User: What surface of the target does the binder cover? These are the sequences.

Target, the putative ABC transporter ATP-binding protein YxlF: MSEYILKTTNLTKTYKGYHAVNNVSIALKPGKIYGLVGRNGAGKSTLMRLIAGLSYPSSGEIELFGHTKESELQVERRRMGCMIESPSINLSMTAKENMRLHRIIRGIPNEEIEDELLKLLDIANTGKKKVKNFSLGMKQRLGIAITLLNNPEFLILDEPINGLDPLGIVKIRKLLIKLCDEKNMTILISSHNLPEMYQLANDYIFINKGEIIETLTLEELDEHCKHYLLLQSTDVCKLVNVIERKLNTTNFKVMPDNSVQLFDYIDDKELVGKTLFENEVAITNLSNEGGTLEDYFVSMVGGIDNV

Starting binder, 77 residues: MDRRFVRQVVEFFEKKKDSGEKAKDIVEKFIKKYKDKLDYKTVEEVIKILIKKSKGKNPYYYIHIIIDLLEKFKELR

In silico complex, binder last:
Amino acid sequence: MSEYILKTTNLTKTYKGYHAVNNVSIALKPGKIYGLVGRNGAGKSTLMRLIAGLSYPSSGEIELFGHTKESELQVERRRMGCMIESPSINLSMTAKENMRLHRIIRGIPNEEIEDELLKLLDIANTGKKKVKNFSLGMKQRLGIAITLLNNPEFLILDEPINGLDPLGIVKIRKLLIKLCDEKNMTILISSHNLPEMYQLANDYIFINKGEIIETLTLEELDEHCKHYLLLQSTDVCKLVNVIERKLNTTNFKVMPDNSVQLFDYIDDKELVGKTLFENEVAITNLSNEGGTLEDYFVSMVGGIDNV
Amino acid sequence: MDRRFVRQVVEFFEKKKDSGEKAKDIVEKFIKKYKDKLDYKTVEEVIKILIKKSKGKNPYYYIHIIIDLLEKFKELR
């Protein structure tokens, strides 16, 4: 049994001399939600199309469920569910008709799964309404329901929460977490919105200009966005001594410019200020600092575009 | 539907798999290219061929094509 559900090695896709995906090597373990994060045009959909077999690599290798041969990949892709770019739905049909069409085309014999998934995705009550008259959120939920017809082990969702209202986002998030936790489903989900992915993914894959910039666990992402009190003093040695002795913490970092980042007491700036004053530490700055998820996102995918 | 056209249909869609084009655009190009050969009956046969392909191999590509052909098929009726 393979350690990874998906592994790519130097995966490359070229269109008319443009590298849409360039030397991408990733490895996804089973039972996790992976966030593929990048701006539109960064290669997210192209990478997902390659994994799903909607296009062929120009070079490199795809290993899926432990298999690398193209004939075997085609078989293994039956164990996947995919919604890439837009839902594959017939706008002139109802939700139920779409479920039946996809179930029959894929050769899935269990008719009861149609209603079960419509209930799960909160679209069972749409009756005779044609999908062309669905909201964006209803179309997205139907698209996800279709991807679940074959009870996949690996789910690929391209921007599934884009354009949804806050309630719709919460519903999709809870569903995906439930699928991952209860069915041990592995989910690769793309987004250009890191804050929304932060509430969902276990691991993060940052992509820009067709290349993987960074792969992080949630813990590693949290370290990059860590909040702190910024302390600046004319006497950094005295500052550090008072922090250790009077605030009883070593949870701080002295920076090359002699500023101090204090990771305790973040919500108690008044206590910190009083303690430093009472111990005659001359401070020139005491402020709440730290990178937001948005700032980190821009640094990883936005600033690189400008270089 | 003759064997030559069946082969042309399969080759057309297999070649377009690697194009990066959306299924909707591929279907529109297919219909435009073969309009002299396409009627209600031949489109039905094309869909049957693609259903067979979707079950045996890369299911997602052919499913996308089938869905868009079915939409256009309604318009031909």
């Amino acid at each position: 049994m393979s350690e990874y559900i998906l592994k790519t090695t130097n995966l490359t896709k070229t269109y008319k001399g443009y590298h849409a995906v360039n030397n991408v090597s990733i490895a996804l373990k089973p039972g996790k939600i992976y966030g593929l994060v990048g701006r539109n045009g960064a290669g997210k959909s192209t990478l997902m199309r390659l994994i799903a077999g909607l296009s062929y690599p120009s070079s490199g290798e795809i290993e899926l469920f432990g298999h690398t041969k193209e004939s075997e990949l085609q078989v293994e892709r039956r164990r996947m569910g995919c919604m890439i770019e837009s839902p594959s739905i017939n706008l002139s049909m109802t939700a139920k008709e779409n479920m039946r069409l996809h179930r029959i085309i894929r050769g899935i014999p269990n008719e009861e799964i149609e209603d079960e998934l419509l209930k799960l995705l909160d679209i069972a009550n749409t009756g005779k309404k044609k999908v062309k008259n669905f909201s964006l959120g209803m179309k997205q939920r139907l698209g996800i329901a279709i991807t679940l017809l074959n009870n996949p082990e690996f789910l690929i969702l391209d921007e599934p929460i884009n354009g949804l209202d806050p309630l719709g986002i919460v519903k999709i998030r809870k569903l995906l977490i439930k699928l991952c936790d209860e069915k041990n489903m592995t989910i690769l989900i793309s987004s250009h919105n890191l804050p929304e992915m932060y509430q969902l993914a276990n691991d993060y894959i940052f992509i820009n200009k067709g290349e993987i910039i960074e792969t992080l666990t949630l813990e590693e992402l949290d370290e990059h966005c860590k909040h702190y009190l910024l302390l600046q003093s004319t006497d950094v040695c005295k500052l550090v001594n008072v922090i250790e002795r009077k605030l009883n913490t070593t949870n701080f970092k002295v920076m090359p410019d002699n500023s101090v980042q204090l990771f305790d007491y973040i919500d108690d700036k008044e206590l910190v200020g009083k303690t430093l004053f009472e111990n005659e530490v001359a401070i020139t700055n005491l402020s709440n600092e730290g990178g937001t998820l948005e700032d980190y996102f821009v640094s990883m995918v936005g600033g690189i575009d400008n270089v | 539907m003759d064997r030559r056209f069946v082969r042309q249909v399969v080759e057309f869609f297999e070649k377009k798999k690697d194009s990066g084009e959306k299924a909707k655009d591929i279907v529109e190009k297919f219909i435009k290219k073969y309009k002299d050969k396409l009627d209600y009956k031949t489109v039905e046969e094309v869909i049957k061929i693609l259903i067979k392909k979707s079950k045996g191999k890369n299911p997602y590509y052919y499913i996308h094509i089938i869905i868009d052909l079915l939409e256009k098929f309604k318009e031909l009726r």

Model: It covers a patch of helices, strands and loops, including target residues G53 to Y56, Q74 to C82, S88 to S92 and L101 to R106. The binder meets it mainly through helix 4. All structures and binding effects here are computed, not measured.

User: What does the binder replacement Y60F do?

Model: Predicted binding is stronger. In helix 4, the tyrosine lies against target L54 and C82 and hydrogen-bonds to the M80 backbone. Phenylalanine gives up that bond but adds contact with target A52, R77, M80 and G81, suggesting that close packing is worth more here than a hydroxyl. Y60F is carried forward.

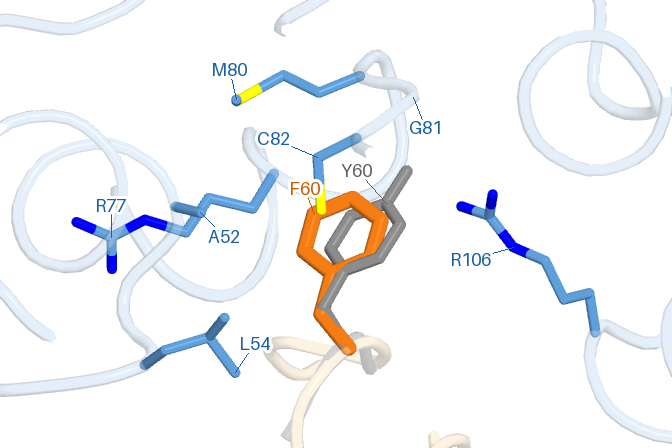
Y60F near target A52, L54, M80 and C82, with the old side chain gray, the new one orange and target residues blue. The close-ups each come from a single predicted structure, whose polar contacts are dashed; the text follows the consensus of the predictions, so the two can differ.

User: What about N58L/F60D?

Model: Predicted binding is much weaker than for the best design so far, and no reliable pose emerges. Leucine lacks the amide with which binder loop residue N58 bonds to the target backbone at A52 and G53, while aspartate puts a charge where the ring sat. Either could be responsible.

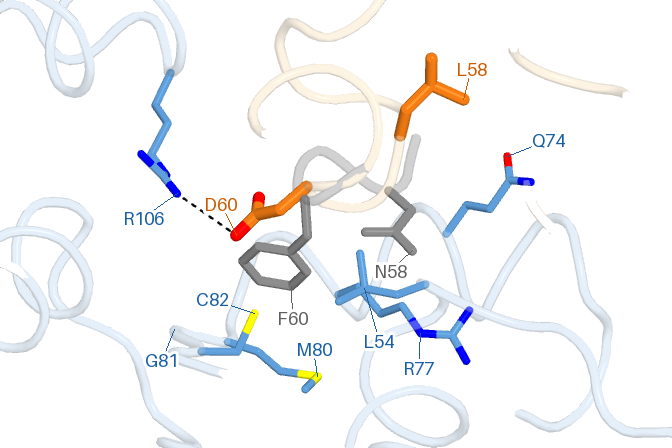
N58L/F60D with target L54, Q74, R77 and C82.

User: And H64Q/I67V?

Model: This design has stronger predicted binding and becomes the best design so far. Both positions are in helix 4. Q64 only grazes target L54 and S88, where histidine rested. V67 keeps target I89 and N90 but loses L101 and H102. Thinner contacts do not explain the gain, and neither replacement can be credited alone.

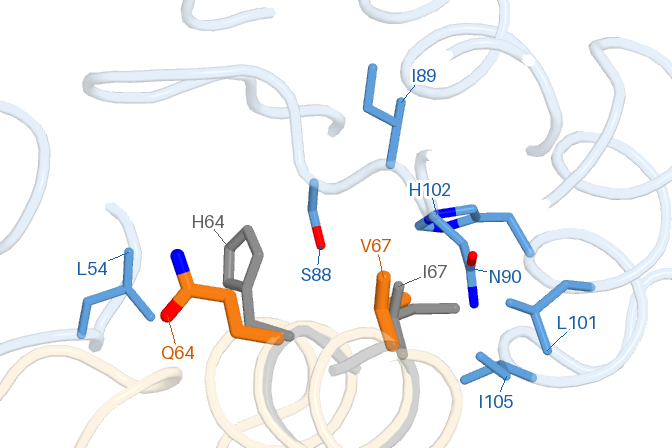
H64Q/I67V beside target L54, S88, I89 and N90.

User: How does F60L/Y61D fare?

Model: Predicted binding is far weaker, with the binder's placement uncertain. Leucine is hydrophobic but may not fill the ring's space against target A52, M80 and C82. The binder's Y61 only brushes target L54, though a charge there could also do harm.

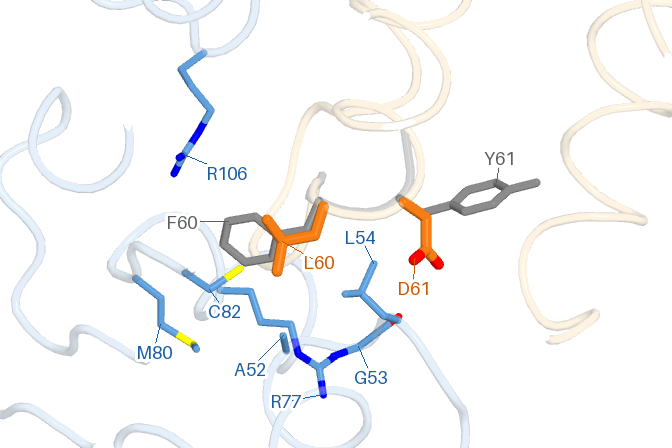
F60L/Y61D laid onto the earlier design's pose, near target L54, M80 and C82.

User: What happens with G56W/L70V?

Model: Predicted binding is about the same, so neither is kept. In binder helix 3, tryptophan hardly reaches target Q74, much like the glycine. In helix 4, valine trades leucine's packing on target L101 for glancing contact with N90, M93 and L101. Binder N58 also gains backbone bonds to target A52 and G53.

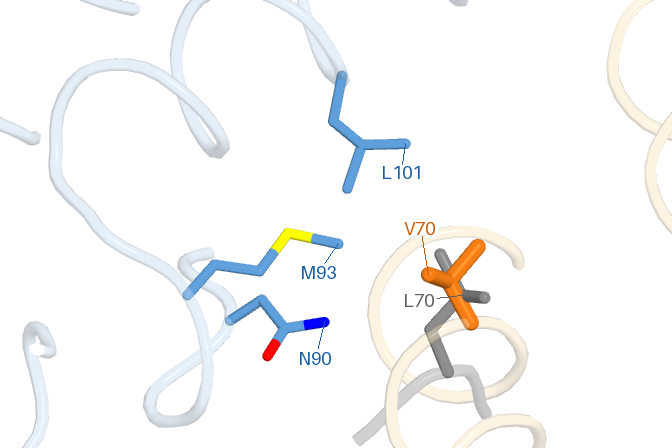
L70V with target N90, M93 and L101.

User: And K57R/L70D?

Model: There is little change in predicted binding, and the best design so far stands. In helix 3, either side chain at 57 just skims the target near Q74. D70 exchanges packing on target L101 for a hydrogen bond to N90, so this position seems to tolerate polar groups too.

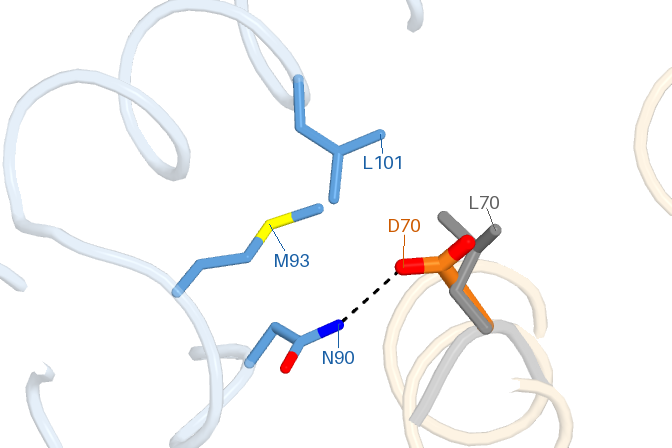
L70D beside target N90, M93 and L101.

User: What does F60V/V67T give?

Model: Much weaker predicted binding, without a dependable pose. A short, branched valine probably cannot span the surface the ring covers, from target A52 to C82. Threonine also brings a hydroxyl to the contact with target I89 and N90, so the cause may be shared.

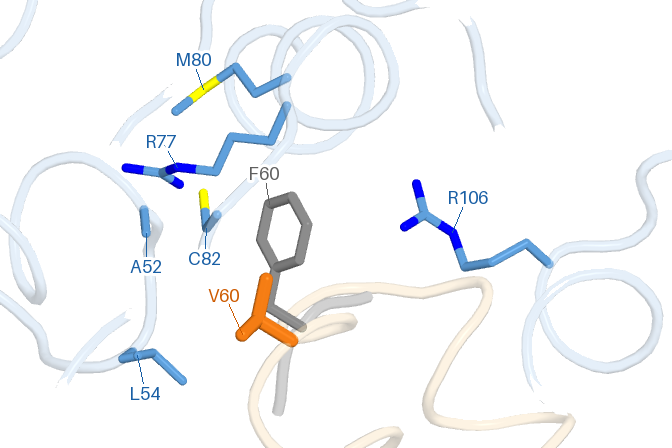
F60V near target A52, L54, R77, M80 and C82.

User: What about N58R?

Model: Predicted binding is weaker. In the best design so far, the asparagine hydrogen-bonds to target Q74. Arginine instead reaches the target's G53 backbone and Y56, and binder K74 comes close to the like-charged target K130. A long, positive side chain may sit poorly so near target R77.

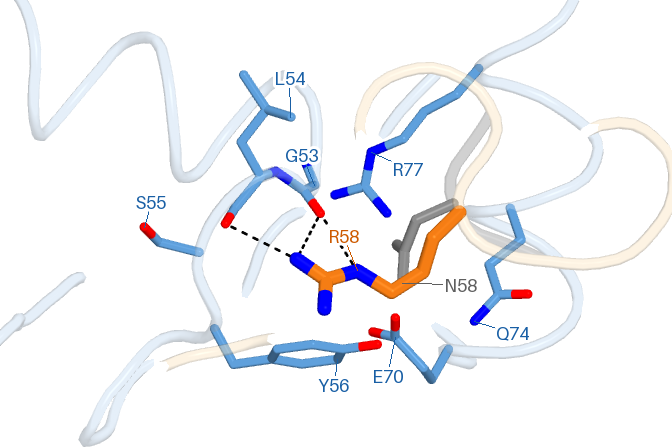
N58R with target G53, Y56, Q74 and R77.

User: How about F60E/Y61F?

Model: The design is far weaker in predicted binding and has no trustworthy pose. Position 61 merely loses a hydroxyl at the edge of the interface. The likelier cause, though not isolated, is a carboxylate replacing the ring against target L54, M80 and C82.

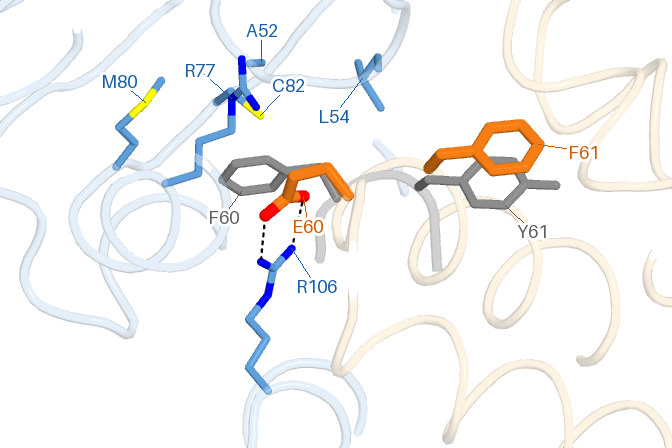
F60E/Y61F beside target L54, R77, M80 and C82.

User: And K55M/F60W?

Model: Predicted binding comes out weaker. Position 55, in helix 3, bonds to target R78 through its own backbone, which methionine preserves. Tryptophan bonds to the target's R77 backbone and reaches G81 and R106, but leaves A52 and L54. The larger ring may fit less well, although losing the lysine could contribute.

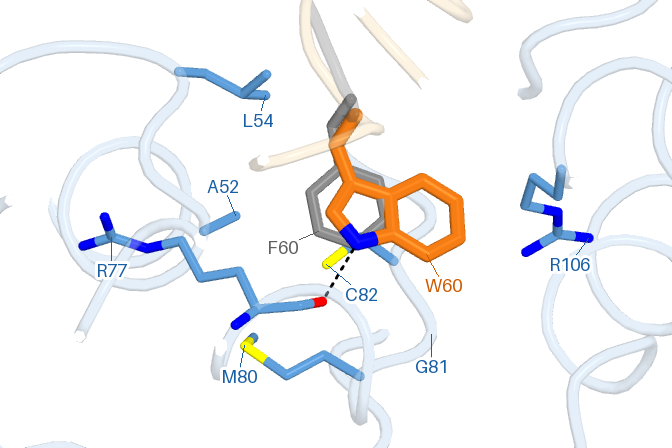
F60W with target A52, L54, R77, G81 and R106.

User: What does K55Q/F60Y do?

Model: It weakens predicted binding. Q55 keeps the link to target R78 and adds bonds to the I104 and I105 backbone. Y60 bonds to the target backbone at R77 and M80 but stops packing against A52 and M80. Despite the extra hydrogen bonds, the result agrees with the earlier preference for phenylalanine.

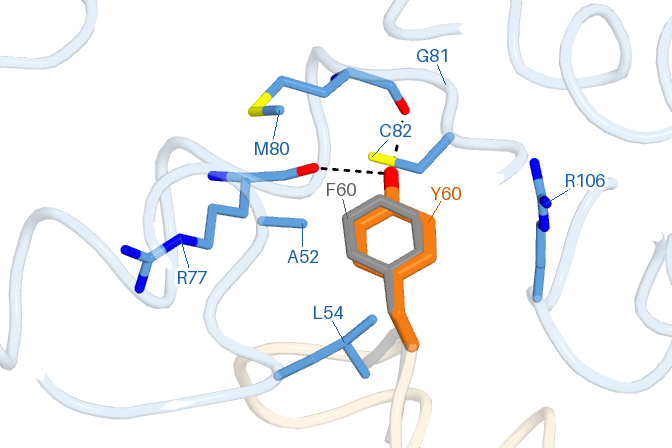
F60Y near target A52, R77, M80 and C82.

User: What about K17R/I63E?

Model: Predicted binding is stronger, and both replacements are carried forward. In helix 1, R17 keeps the lysine's contacts with target Y56 and adds a bond to the G53 backbone. In helix 4, E63 lies against target I105 and R106 as isoleucine does, but also forms a salt bridge with R106 and a hydrogen bond to H102. Pairing with that positive charge plausibly helps, though the two effects cannot be separated.

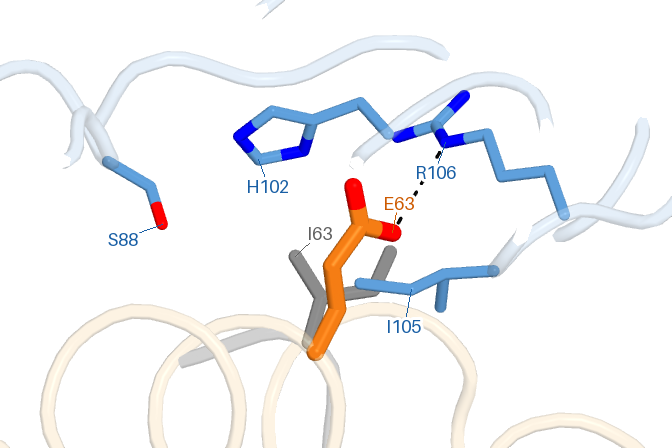
I63E beside target H102, I105 and R106.

User: And D18N?

Model: Predicted binding stays about level, so D18 remains. This binder loop residue exchanges its salt bridge with target K13 for a hydrogen bond, while still packing against Y56 and bonding to its backbone. The charge appears dispensable.

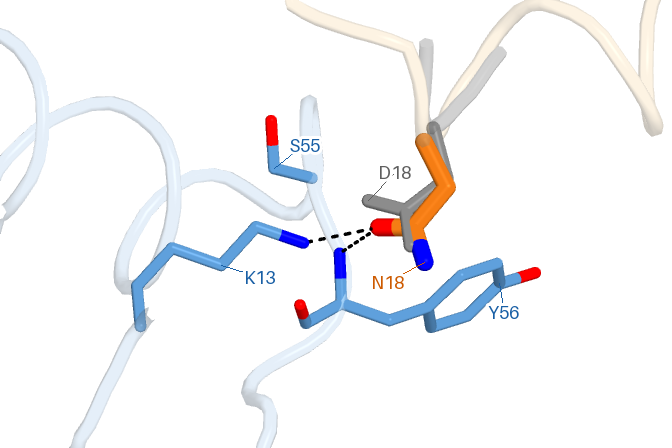
D18N with target K13, S55 and Y56.

User: How does N58D fare?

Model: Predicted binding is essentially unchanged, and N58 stays. Aspartate loses the bonds to the target's A52 and G53 backbone and makes no lasting contact, while binder G56 gains a backbone bond to target R78. Either that compensates or the asparagine's bonds add little.

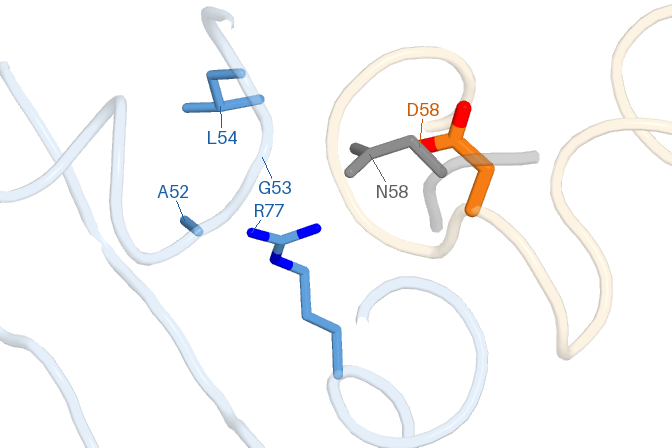
N58D near target A52, G53, L54 and R77.

User: Which design is best overall?

Model: The one carrying K17R/Y60F/I63E/H64Q/I67V. Its predicted binding is much stronger than the starting binder's, and its interface is modelled with confidence.

Its sequence is: MDRRFVRQVVEFFEKKRDSGEKAKDIVEKFIKKYKDKLDYKTVEEVIKILIKKSKGKNPFYYEQIIVDLLEKFKELR

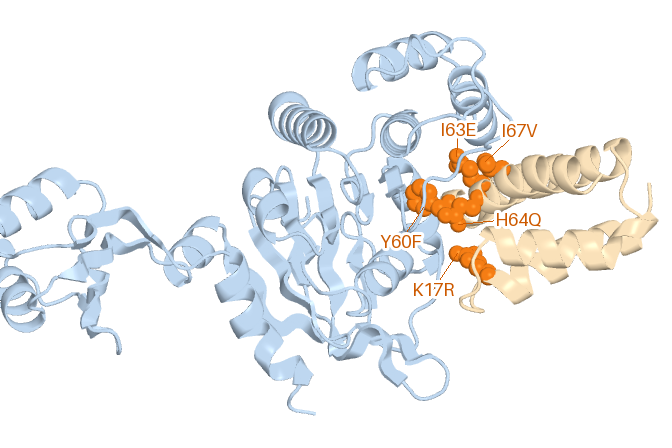
The whole final complex, with the target pale blue, the binder pale orange and side chains that differ from the start as orange spheres.

User: So what does this target want from a binder?

Model: The predictions most clearly favor phenylalanine at binder position 60, against target A52, R77 and M80 to C82. Tyrosine is predicted to bind more weakly. So are the designs with tryptophan and, by a wide margin, those with smaller aliphatic or acidic residues, though each of these carries a second replacement.

Along helix 4, they favor glutamate at 63 facing target H102 and R106, together with arginine at 17 by target G53 and Y56. They also favor glutamine at 64 paired with valine at 67, which lies against target I89 and N90. Binder I66 on target I105 and E71 by target L91 extend the interface, but are never varied.

Positions 18 and 58 accept either asparagine or aspartate, and 56, 57 and 70 appear tolerant. The predictions argue against arginine at 58 and, above all, against giving up the ring at 60.